Interviewer: The target is UPF0250 protein KDF62_15065 from Pseudomonadota: MHEESIIEYPCDFPIKIMGKAEQDFARVALGIVKHHAPDFDEATMEIRASKGGNYLSITCTIRATSRRQLDQLYCALTEHPMVSVVL

The starting nanobody, numbered sequentially like the target, is: QVQLVESGGGVVQPGRSLRLSCAASGFTLIILQMGWYRQAPGKQRELVARIFIRIGLQNYADSVKGRFTISRDNSKNTMYLQMNSLKPEDTAVYYCAALTLTSPDDIYRYWGQGTQVTVSS

Computed backbone of the complex, before any changes:
């Protein structure tokens, strides 16, 4: 009876990725995103600093084509030591 | 007033099962992640299981894979942890947690008060 997330594919799916404000964080996050969503246009990536400045918040809006794609991307991001939170 | 209330803890023998519940109330912000953490005496709090709400992905600590199942009932704003084949090592205070955005770029994690699970003969 439980419904998991209901997502109709394909869709534009914004993913927020947060990690410490370190030199390579954005490049690492982008690499992971492009591996799982090769059509992602990096020019559309948004980078913002958190209120306190200690974290970067990166938003990548991908064309999500399946639940498997999203699961794999979320797992890859969550497992990387530079990534603190994926939303 | 945001509240997370855990229930379902208790004392059980090894090999038995327990089901924990976490009722969430008072949230005006969208919850994006929910999970269970545990802390045994003298140890650090560790992740047990979590759900990424938008995609429904479930994520488990290696020590509980295959034995514990996290689930959620959207209609009741309630999260569950089914704990099977319990071991003495699972003895801990179990905490429900919820993660929200307080602004577009800031997160906040809410915690319940915890429920004790004791697995002993």
């Amino acid at each position: 009876m439980h419904e998991e997330s209901i997502i109709e594919y394909p869709c534009d799916f914004p993913i927020k990725i947060m990690g410490k404000a370190e030199q390579d964080f954005a490049r690492v996050a982008l690499g992971i995103v492009k591996h799982h969503a090769p059509d992602f246009d990096e020019a559309t990536m948004e980078i913002r600093a958190s209120k306190g400045g200690n974290y970067l918040s990166i938003t990548c809006t991908i064309r999500a084509t399946s639940r498997r794609q999203l699961d794999q991307l979320y797992c890859a991001l969550t497992e990387h030591p530079m990534v603190s939170v994926v939303l | 007033q945001v509240q997370l209330v855990e229930s379902g803890g208790g004392v059980v023998q090894p090999g038995r099962s327990l089901r924990l519940s976490c009722a969430a109330s008072g949230f005006t912000l969208i919850i994006l992640q929910m999970g269970w953490y545990r802390q045994a005496p003298g140890k650090q709090r560790e992740l047990v299981a979590r759900i990424f709400i938008r995609i429904g992905l479930q994520n488990y600590a290696d020590s509980v894979k295959g034995r514990f199942t996290i689930s959620r009932d959207n209609s009741k704003n309630t999260m569950y942890l089914q704990m099977n084949s319990l071991k003495p090592e699972d003895t801990a205070v179990y905490y429900c947690a919820a993660l929200t955005l307080t602004s577009p770029d800031d997160i906040y994690r809410y915690w319940g008060q915890g429920t004790q699970v004791t697995v002993s003969s």

All structures and binding effects here are computed estimates, untested by experiment.

Does p.Leu57Ile in the binder leave binding unchanged?

Designer: No, predicted binding falls sharply, so the starting design remains the parent. Leu57, in CDR2, rests against the target's helical Asp71 and Cys75. Branching nearer the backbone may fit poorly there, but the mutant has no reliable pose to show it.

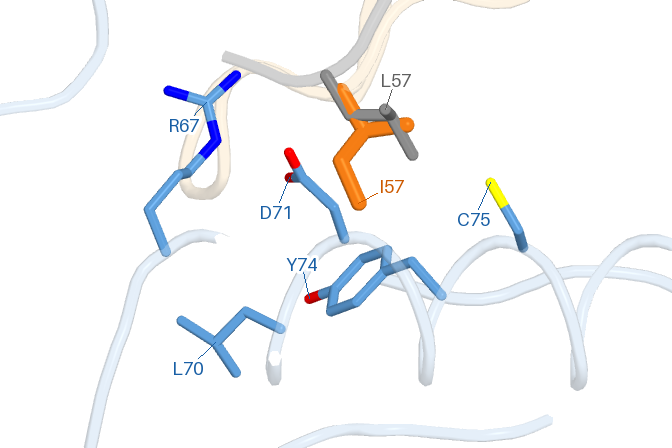
The p.Leu57Ile mutant is overlaid on the parent's pose near target Asp71 and Cys75, with the old side chain gray, the new one orange and target residues blue. Dashes in these pictures mark polar contacts in a single prediction; the text counts only contacts that most of the models share.

Interviewer: True or false: p.Ile55Val would cost the binder some binding.

Designer: True, a large loss is predicted. Ile55 in CDR2 meets a hydrophobic patch of target Phe13, Leu70 and Tyr74. Valine is one carbon smaller, but the mutant's placement is uncertain, leaving the loss unexplained.

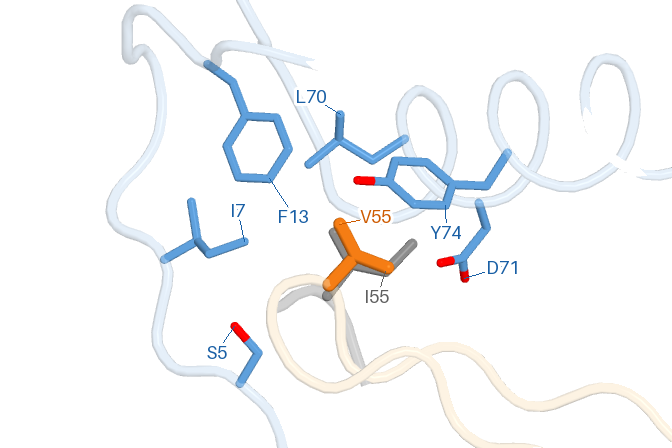
The p.Ile55Val mutant is overlaid on the parent's pose near target Phe13, Leu70 and Tyr74.

Interviewer: Would the binder bind better or worse after p.Asp105Ser?

Designer: Much worse, by prediction. Asp105 in CDR3 forms a salt bridge with target Arg48 and a hydrogen bond with target Ser57. Losing the charge plausibly matters, though no dependable pose emerges.

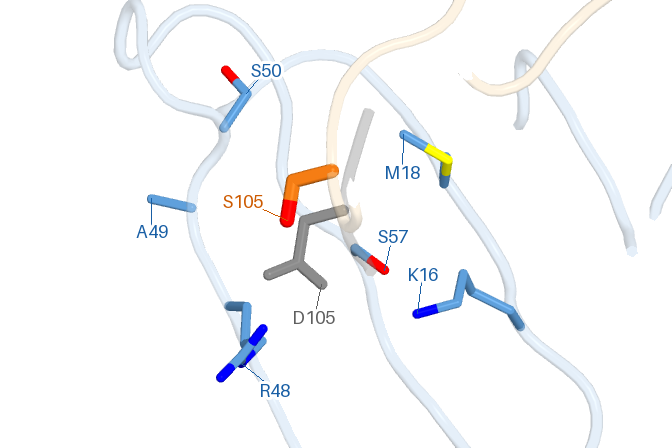
The p.Asp105Ser edit is shown with target Lys16, Arg48 and Ser57.

Interviewer: How does p.Phe52Asn change affinity?

Designer: It is expected to lower it greatly. The CDR2 ring lies against Tyr74 and Thr78 on the target's helix. Small, polar asparagine probably cannot replace that surface, although its own contacts are unresolved.

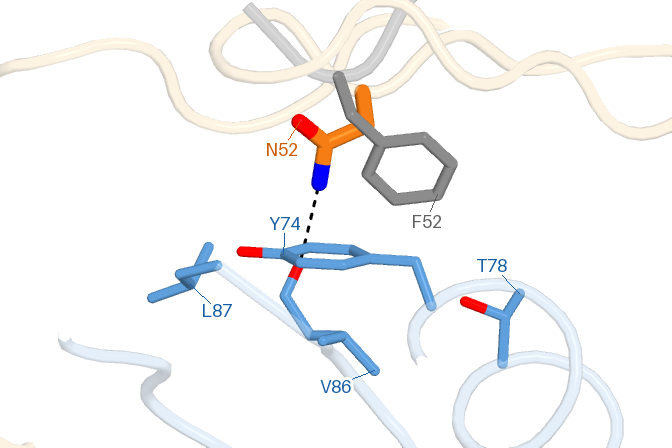
The p.Phe52Asn edit is shown with target Tyr74 and Thr78.

Interviewer: Would you expect p.Leu32Glu to destabilise the complex?

Designer: No, the modelled complex is stabilised, and this mutant becomes the parent. Either side chain at this CDR1 position touches target Leu87, so the contacts don't explain the gain.

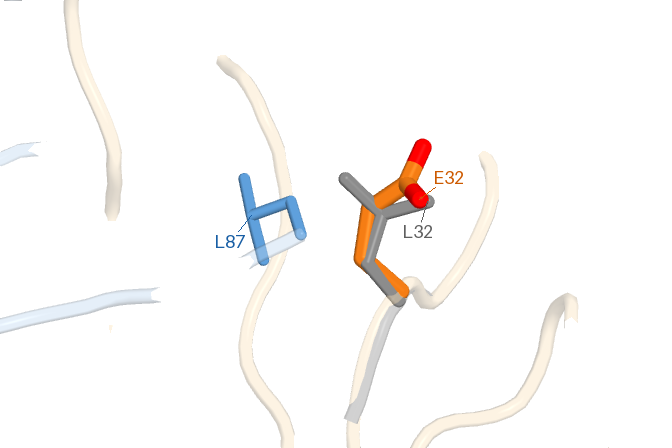
The p.Leu32Glu edit is shown with target Leu87.

Interviewer: Do p.Arg54Gln and p.Pro104Gln together leave binding unchanged?

Designer: No, computed binding drops steeply. In CDR2, Gln54 keeps arginine's contacts with target Ser5, Phe13 and Pro14, but loses the hydrogen bonds to Tyr74 and the Leu87 backbone. In CDR3, Gln104 loses proline's backbone hydrogen bond to target Lys16 and only grazes Ser50. Shorter reach at 54 or a looser loop at 104 could be responsible.

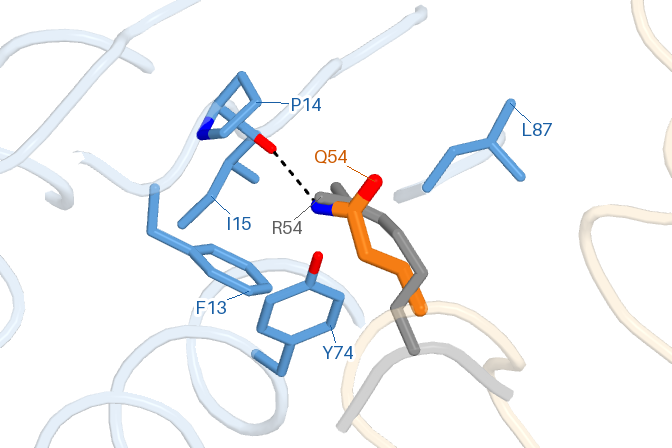
The p.Arg54Gln edit is shown with target Phe13, Pro14, Tyr74 and Leu87.

Interviewer: True or false: p.Ile55Pro would cost some binding.

Designer: False; it gains predicted binding and is carried forward. Proline still meets target Phe13 and Tyr74, though it gives up Leu70 and a backbone hydrogen bond to Arg67. Binder Arg54 also loses its bond to target Tyr74. However, binder Leu57 now reaches target Arg67, Leu70 and Tyr74, which suggests the loop settles more favorably against the helix.

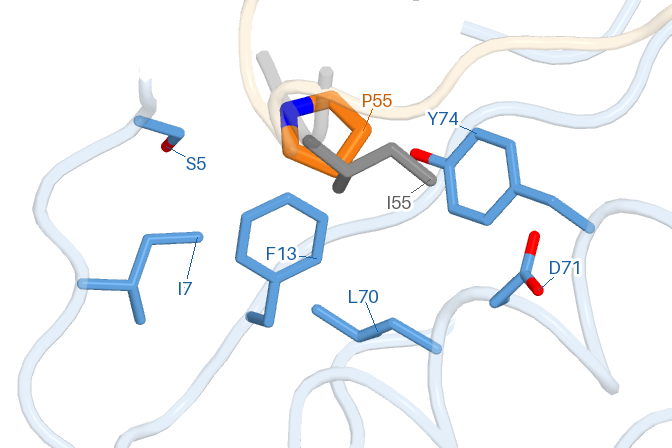
The p.Ile55Pro edit is shown with target Phe13, Leu70 and Tyr74.

Interviewer: Would binding be better or worse after p.Gln33Ile?

Designer: Far worse, in the prediction. Gln33 in CDR1 hydrogen-bonds to the backbone of target Val86. Isoleucine's side chain cannot, and leaning on target Leu87 apparently doesn't compensate.

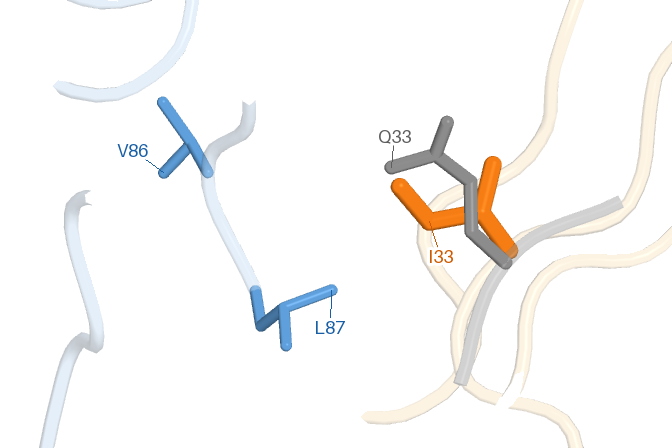
The p.Gln33Ile edit is shown with target Val86 and Leu87.

Interviewer: How do p.Arg50Ser and p.Phe52Gln together change affinity?

Designer: They are predicted to lower it substantially. Both original CDR2 residues lie against target Thr78, and the phenylalanine also meets Tyr74. The replacements probably cover that helix less well, but there is no trustworthy pose, and neither edit can be singled out.

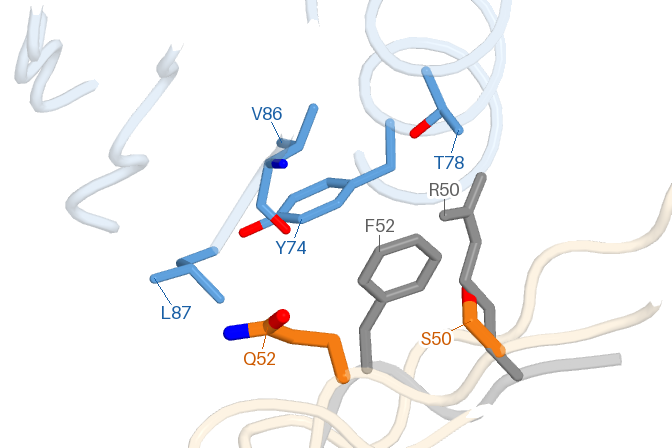
The p.Arg50Ser and p.Phe52Gln edits are shown with target Tyr74 and Thr78.

Interviewer: Would you expect p.Asp106Glu to destabilise the complex?

Designer: No, modelled stability stays about the same, and the parent keeps aspartate. This CDR3 residue only brushes target Ser50 and Lys51. The longer glutamate sits against both and hydrogen-bonds to the lysine's backbone, without evident benefit.

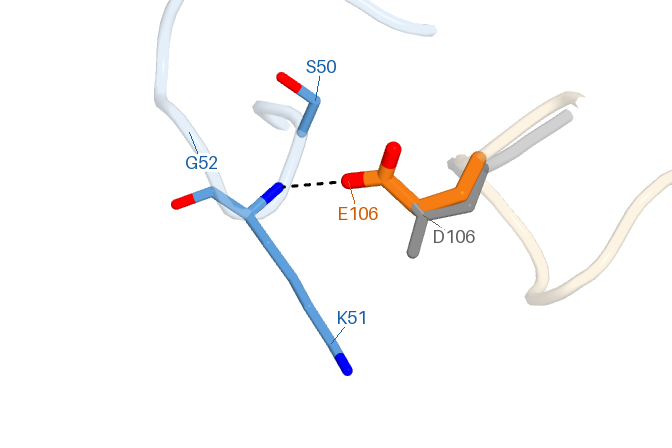
The p.Asp106Glu edit is shown with target Ser50 and Lys51.

Interviewer: Do p.Gln33Glu and p.Gln58Thr leave binding unchanged?

Designer: No, predicted binding goes far down. Thr58 in CDR2 gains a backbone hydrogen bond to target Asp71, but Glu33 loses the bond to target Val86, and binder Arg54 loses its bond to target Ser5. Glutamate lacks glutamine's hydrogen-donating amide, which may matter, though the edits aren't separated.

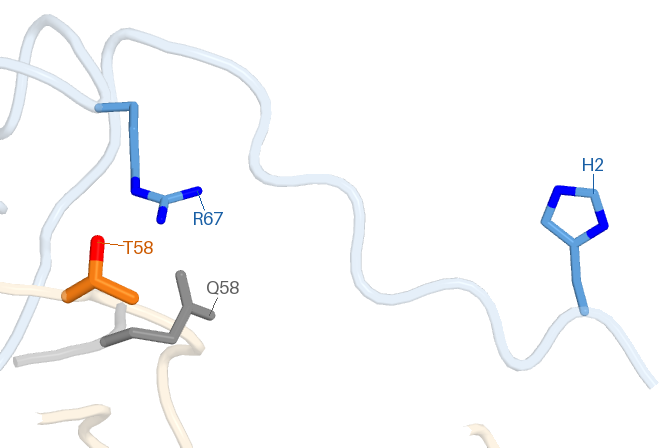
The p.Gln58Thr edit is shown with target His2 and Arg67.

Interviewer: True or false: p.Arg50His with p.Asn59Tyr would cost some binding.

Designer: True, the computed loss is large. Tyr59 in CDR2 improves on asparagine's glancing contact, covering target Cys75, Thr78 and Glu79, but His50 loses arginine's hold on Thr78. Binder Asp62 also comes near target Glu79, a possible repulsion. A salt bridge gained between binder Asp105 and target Arg48 doesn't rescue the mutant.

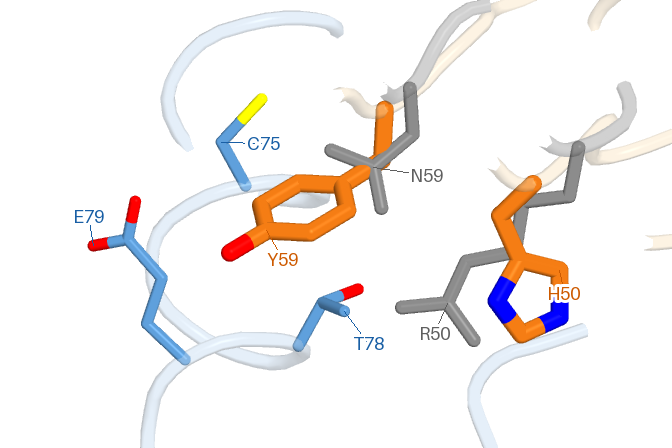
The p.Arg50His and p.Asn59Tyr edits are shown with target Cys75, Thr78 and Glu79.

Interviewer: Would the binder bind better or worse after p.Pro55Ala and p.Leu99Ile?

Designer: Better, by prediction, and both edits enter the parent. Ala55 keeps proline's contacts with target Phe13 and Tyr74. In CDR3, Leu99 rests on target Leu87, whereas Ile99 only skims it and Val85, and binder Asp106 gains contact with target Ser50. These small shifts don't clearly explain the gain or credit either edit.

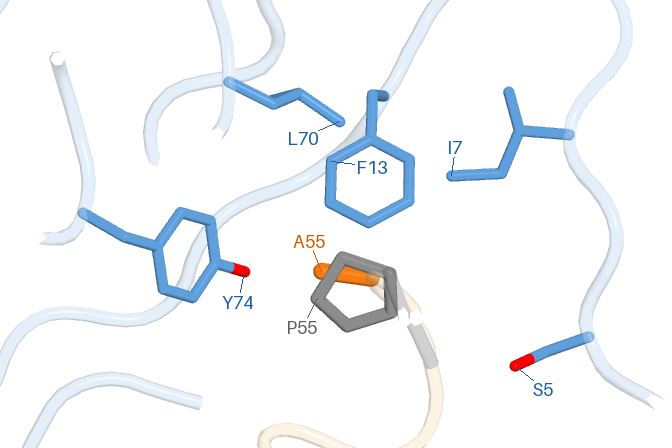
The p.Pro55Ala edit is shown with target Phe13 and Tyr74.

Interviewer: How do p.Leu57Val and p.Asp105Ser change affinity?

Designer: They lower predicted affinity sharply. The shorter Val57 no longer reaches target Arg67, and binder Gln58 loses its hydrogen bond to that arginine. Ser105 bonds to the backbone of target Ala49 but gives up the bond to target Ser57 and a salt bridge, here with Lys16. The serine edit alone is damaging in the starting design, so it probably contributes.

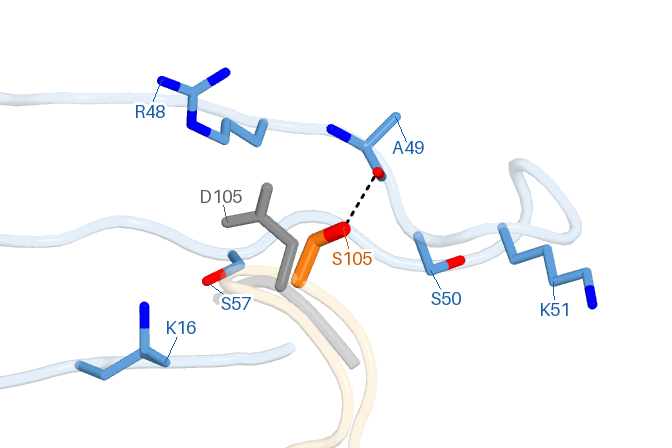
The p.Asp105Ser edit is shown with target Lys16, Arg48, Ala49 and Ser57.

Interviewer: Would you expect p.Gln33Glu with p.Leu101Arg to destabilise the complex?

Designer: Yes, the modelled complex is strongly destabilised. Glu33 again lacks the hydrogen bond to target Val86. Arg101 in CDR3 keeps leucine's contacts with target Lys16 and Leu87, but puts a positive charge beside that lysine. Both changes could hurt.

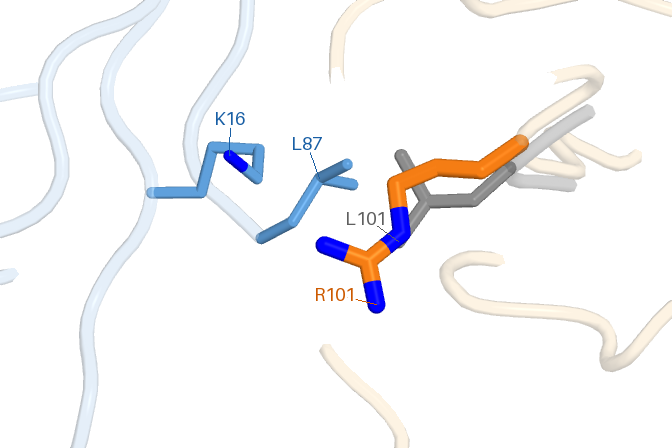
The p.Leu101Arg edit is shown with target Lys16 and Leu87.

Interviewer: Do p.Gly56Lys and p.Leu57Val leave binding unchanged?

Designer: No, computed binding falls a long way, and the binder shifts position. Gly56's backbone hydrogen bond to target Arg67 disappears, as does Leu57's packing along the helix, and both new residues only graze the target. Binder Gln33 and Arg50 switch to other partners. The loop may need glycine's flexibility, leucine's shape, or both.

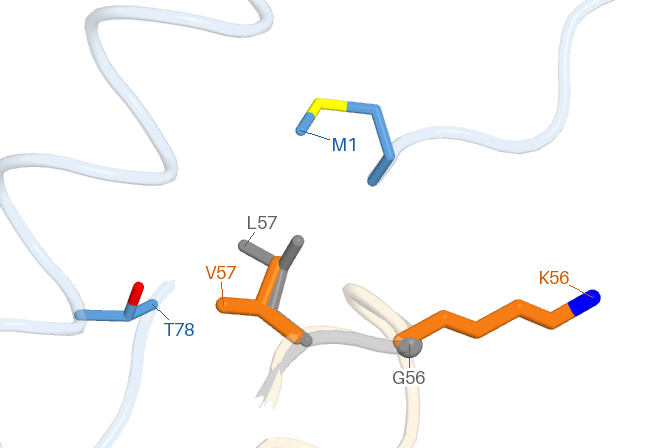
The p.Gly56Lys and p.Leu57Val edits are shown near target Met1 and Thr78, with the parent overlaid on the new pose.

Interviewer: True or false: p.Arg54Tyr would cost some binding.

Designer: True, a loss is predicted. Tyrosine lies against target Phe13 and Pro14, but the hydrogen bonds to Ser5 and to the Pro14 and Leu87 backbones are gone. Ring packing seems an incomplete substitute, even with a new bond from binder Asn59 to target Thr78.

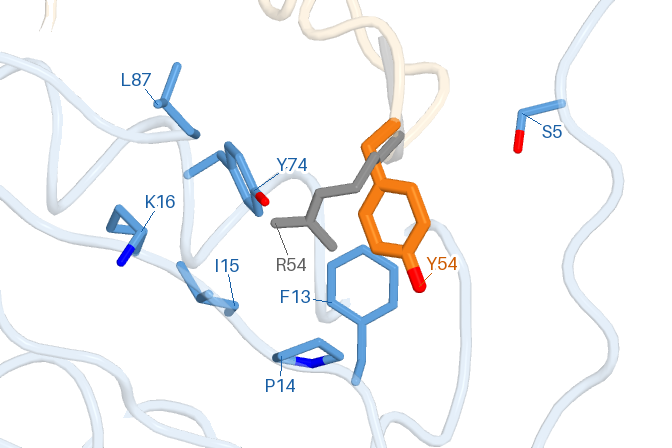
The p.Arg54Tyr edit is shown with target Ser5, Phe13, Pro14 and Leu87.

Interviewer: Would binding be better or worse after p.Ile107Ala?

Designer: Neither; it is expected to be similar, so the parent stands. In CDR3, alanine keeps contact with target Met18 but loses Val85. Binder Asp105 loses its bond to target Ser57, and Asp106 its packing against target Lys51, so those contacts seem dispensable here.

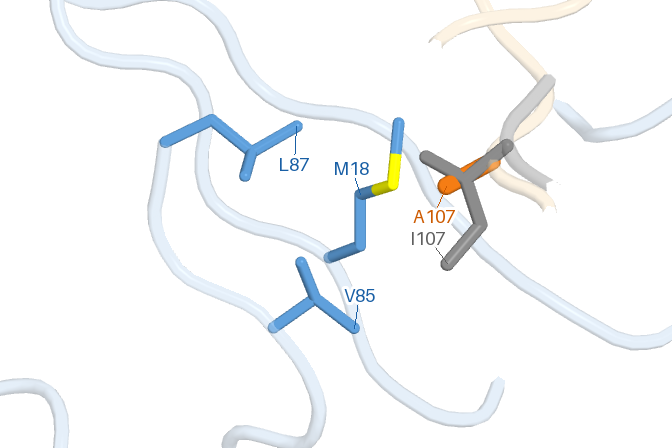
The p.Ile107Ala edit is shown with target Met18 and Val85.

Interviewer: How do p.Arg54Leu and p.Asp106Tyr change affinity?

Designer: They are predicted to lower it greatly. Leucine cannot make arginine's side-chain hydrogen bonds to target Pro14 and Leu87, and tyrosine adds bulk where Asp106 meets target Ser50 and Lys51. Without a credible pose, either explanation remains an inference.

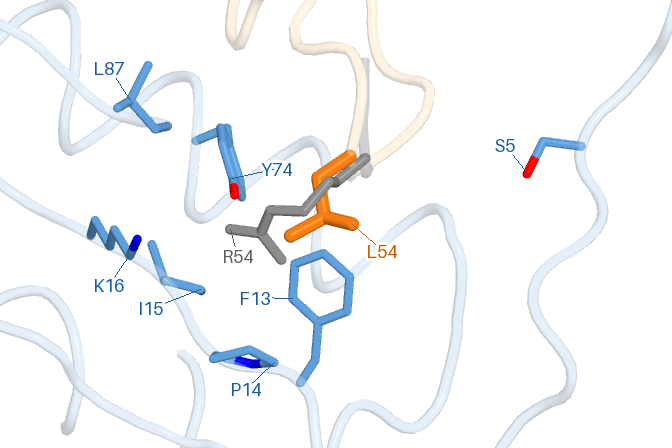
The p.Arg54Leu edit is shown with target Phe13, Pro14 and Leu87.

Interviewer: Which design ranks best overall?

Designer: The one carrying p.Leu32Glu, p.Ile55Ala and p.Leu99Ile relative to the start. It has far better predicted binding and a confidently modelled interface. Its sequence is: QVQLVESGGGVVQPGRSLRLSCAASGFTLIIEQMGWYRQAPGKQRELVARIFIRAGLQNYADSVKGRFTISRDNSKNTMYLQMNSLKPEDTAVYYCAAITLTSPDDIYRYWGQGTQVTVSS

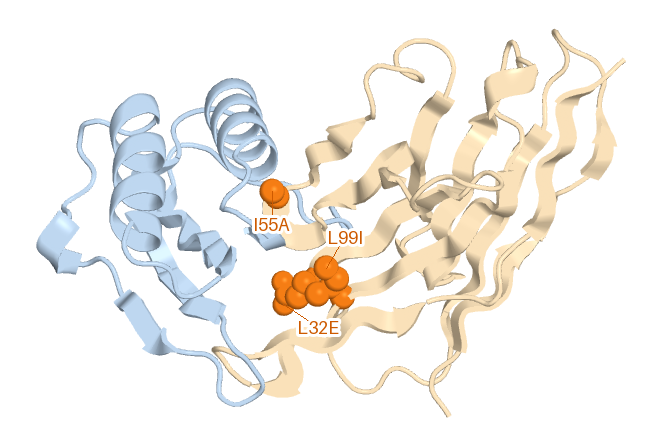
The final complex is shown with the target pale blue, the binder pale orange and side chains that differ from the start as orange spheres.

Interviewer: What does this target want from a binder?

Designer: The predictions favor a CDR2 that covers the target's helix from Arg67 to Thr78, using a long Arg50, an aromatic Phe52, and glycine followed by leucine at 56 and 57. They also favor hydrogen-bond donors facing the target's strand backbone, namely Gln33 and Arg54. In CDR3, they favor an acidic Asp105 near target Lys16 and Arg48, and an uncharged Leu101 beside that lysine.

Binder position 32 does better with glutamate than leucine, for unclear reasons. Position 55 does well with proline, or with alanine alongside Ile99, but poorly with valine, so size alone is no guide. Glutamate at 106 and alanine at 107 are tolerated.

The predictions argue against removing those donors, the ring at 52 or the charge at 105, and against branching near the backbone at 57. On the weaker evidence of paired edits, they also discourage replacing binder Arg50, Gly56 or Pro104, or placing like charges beside target Lys16 or Glu79.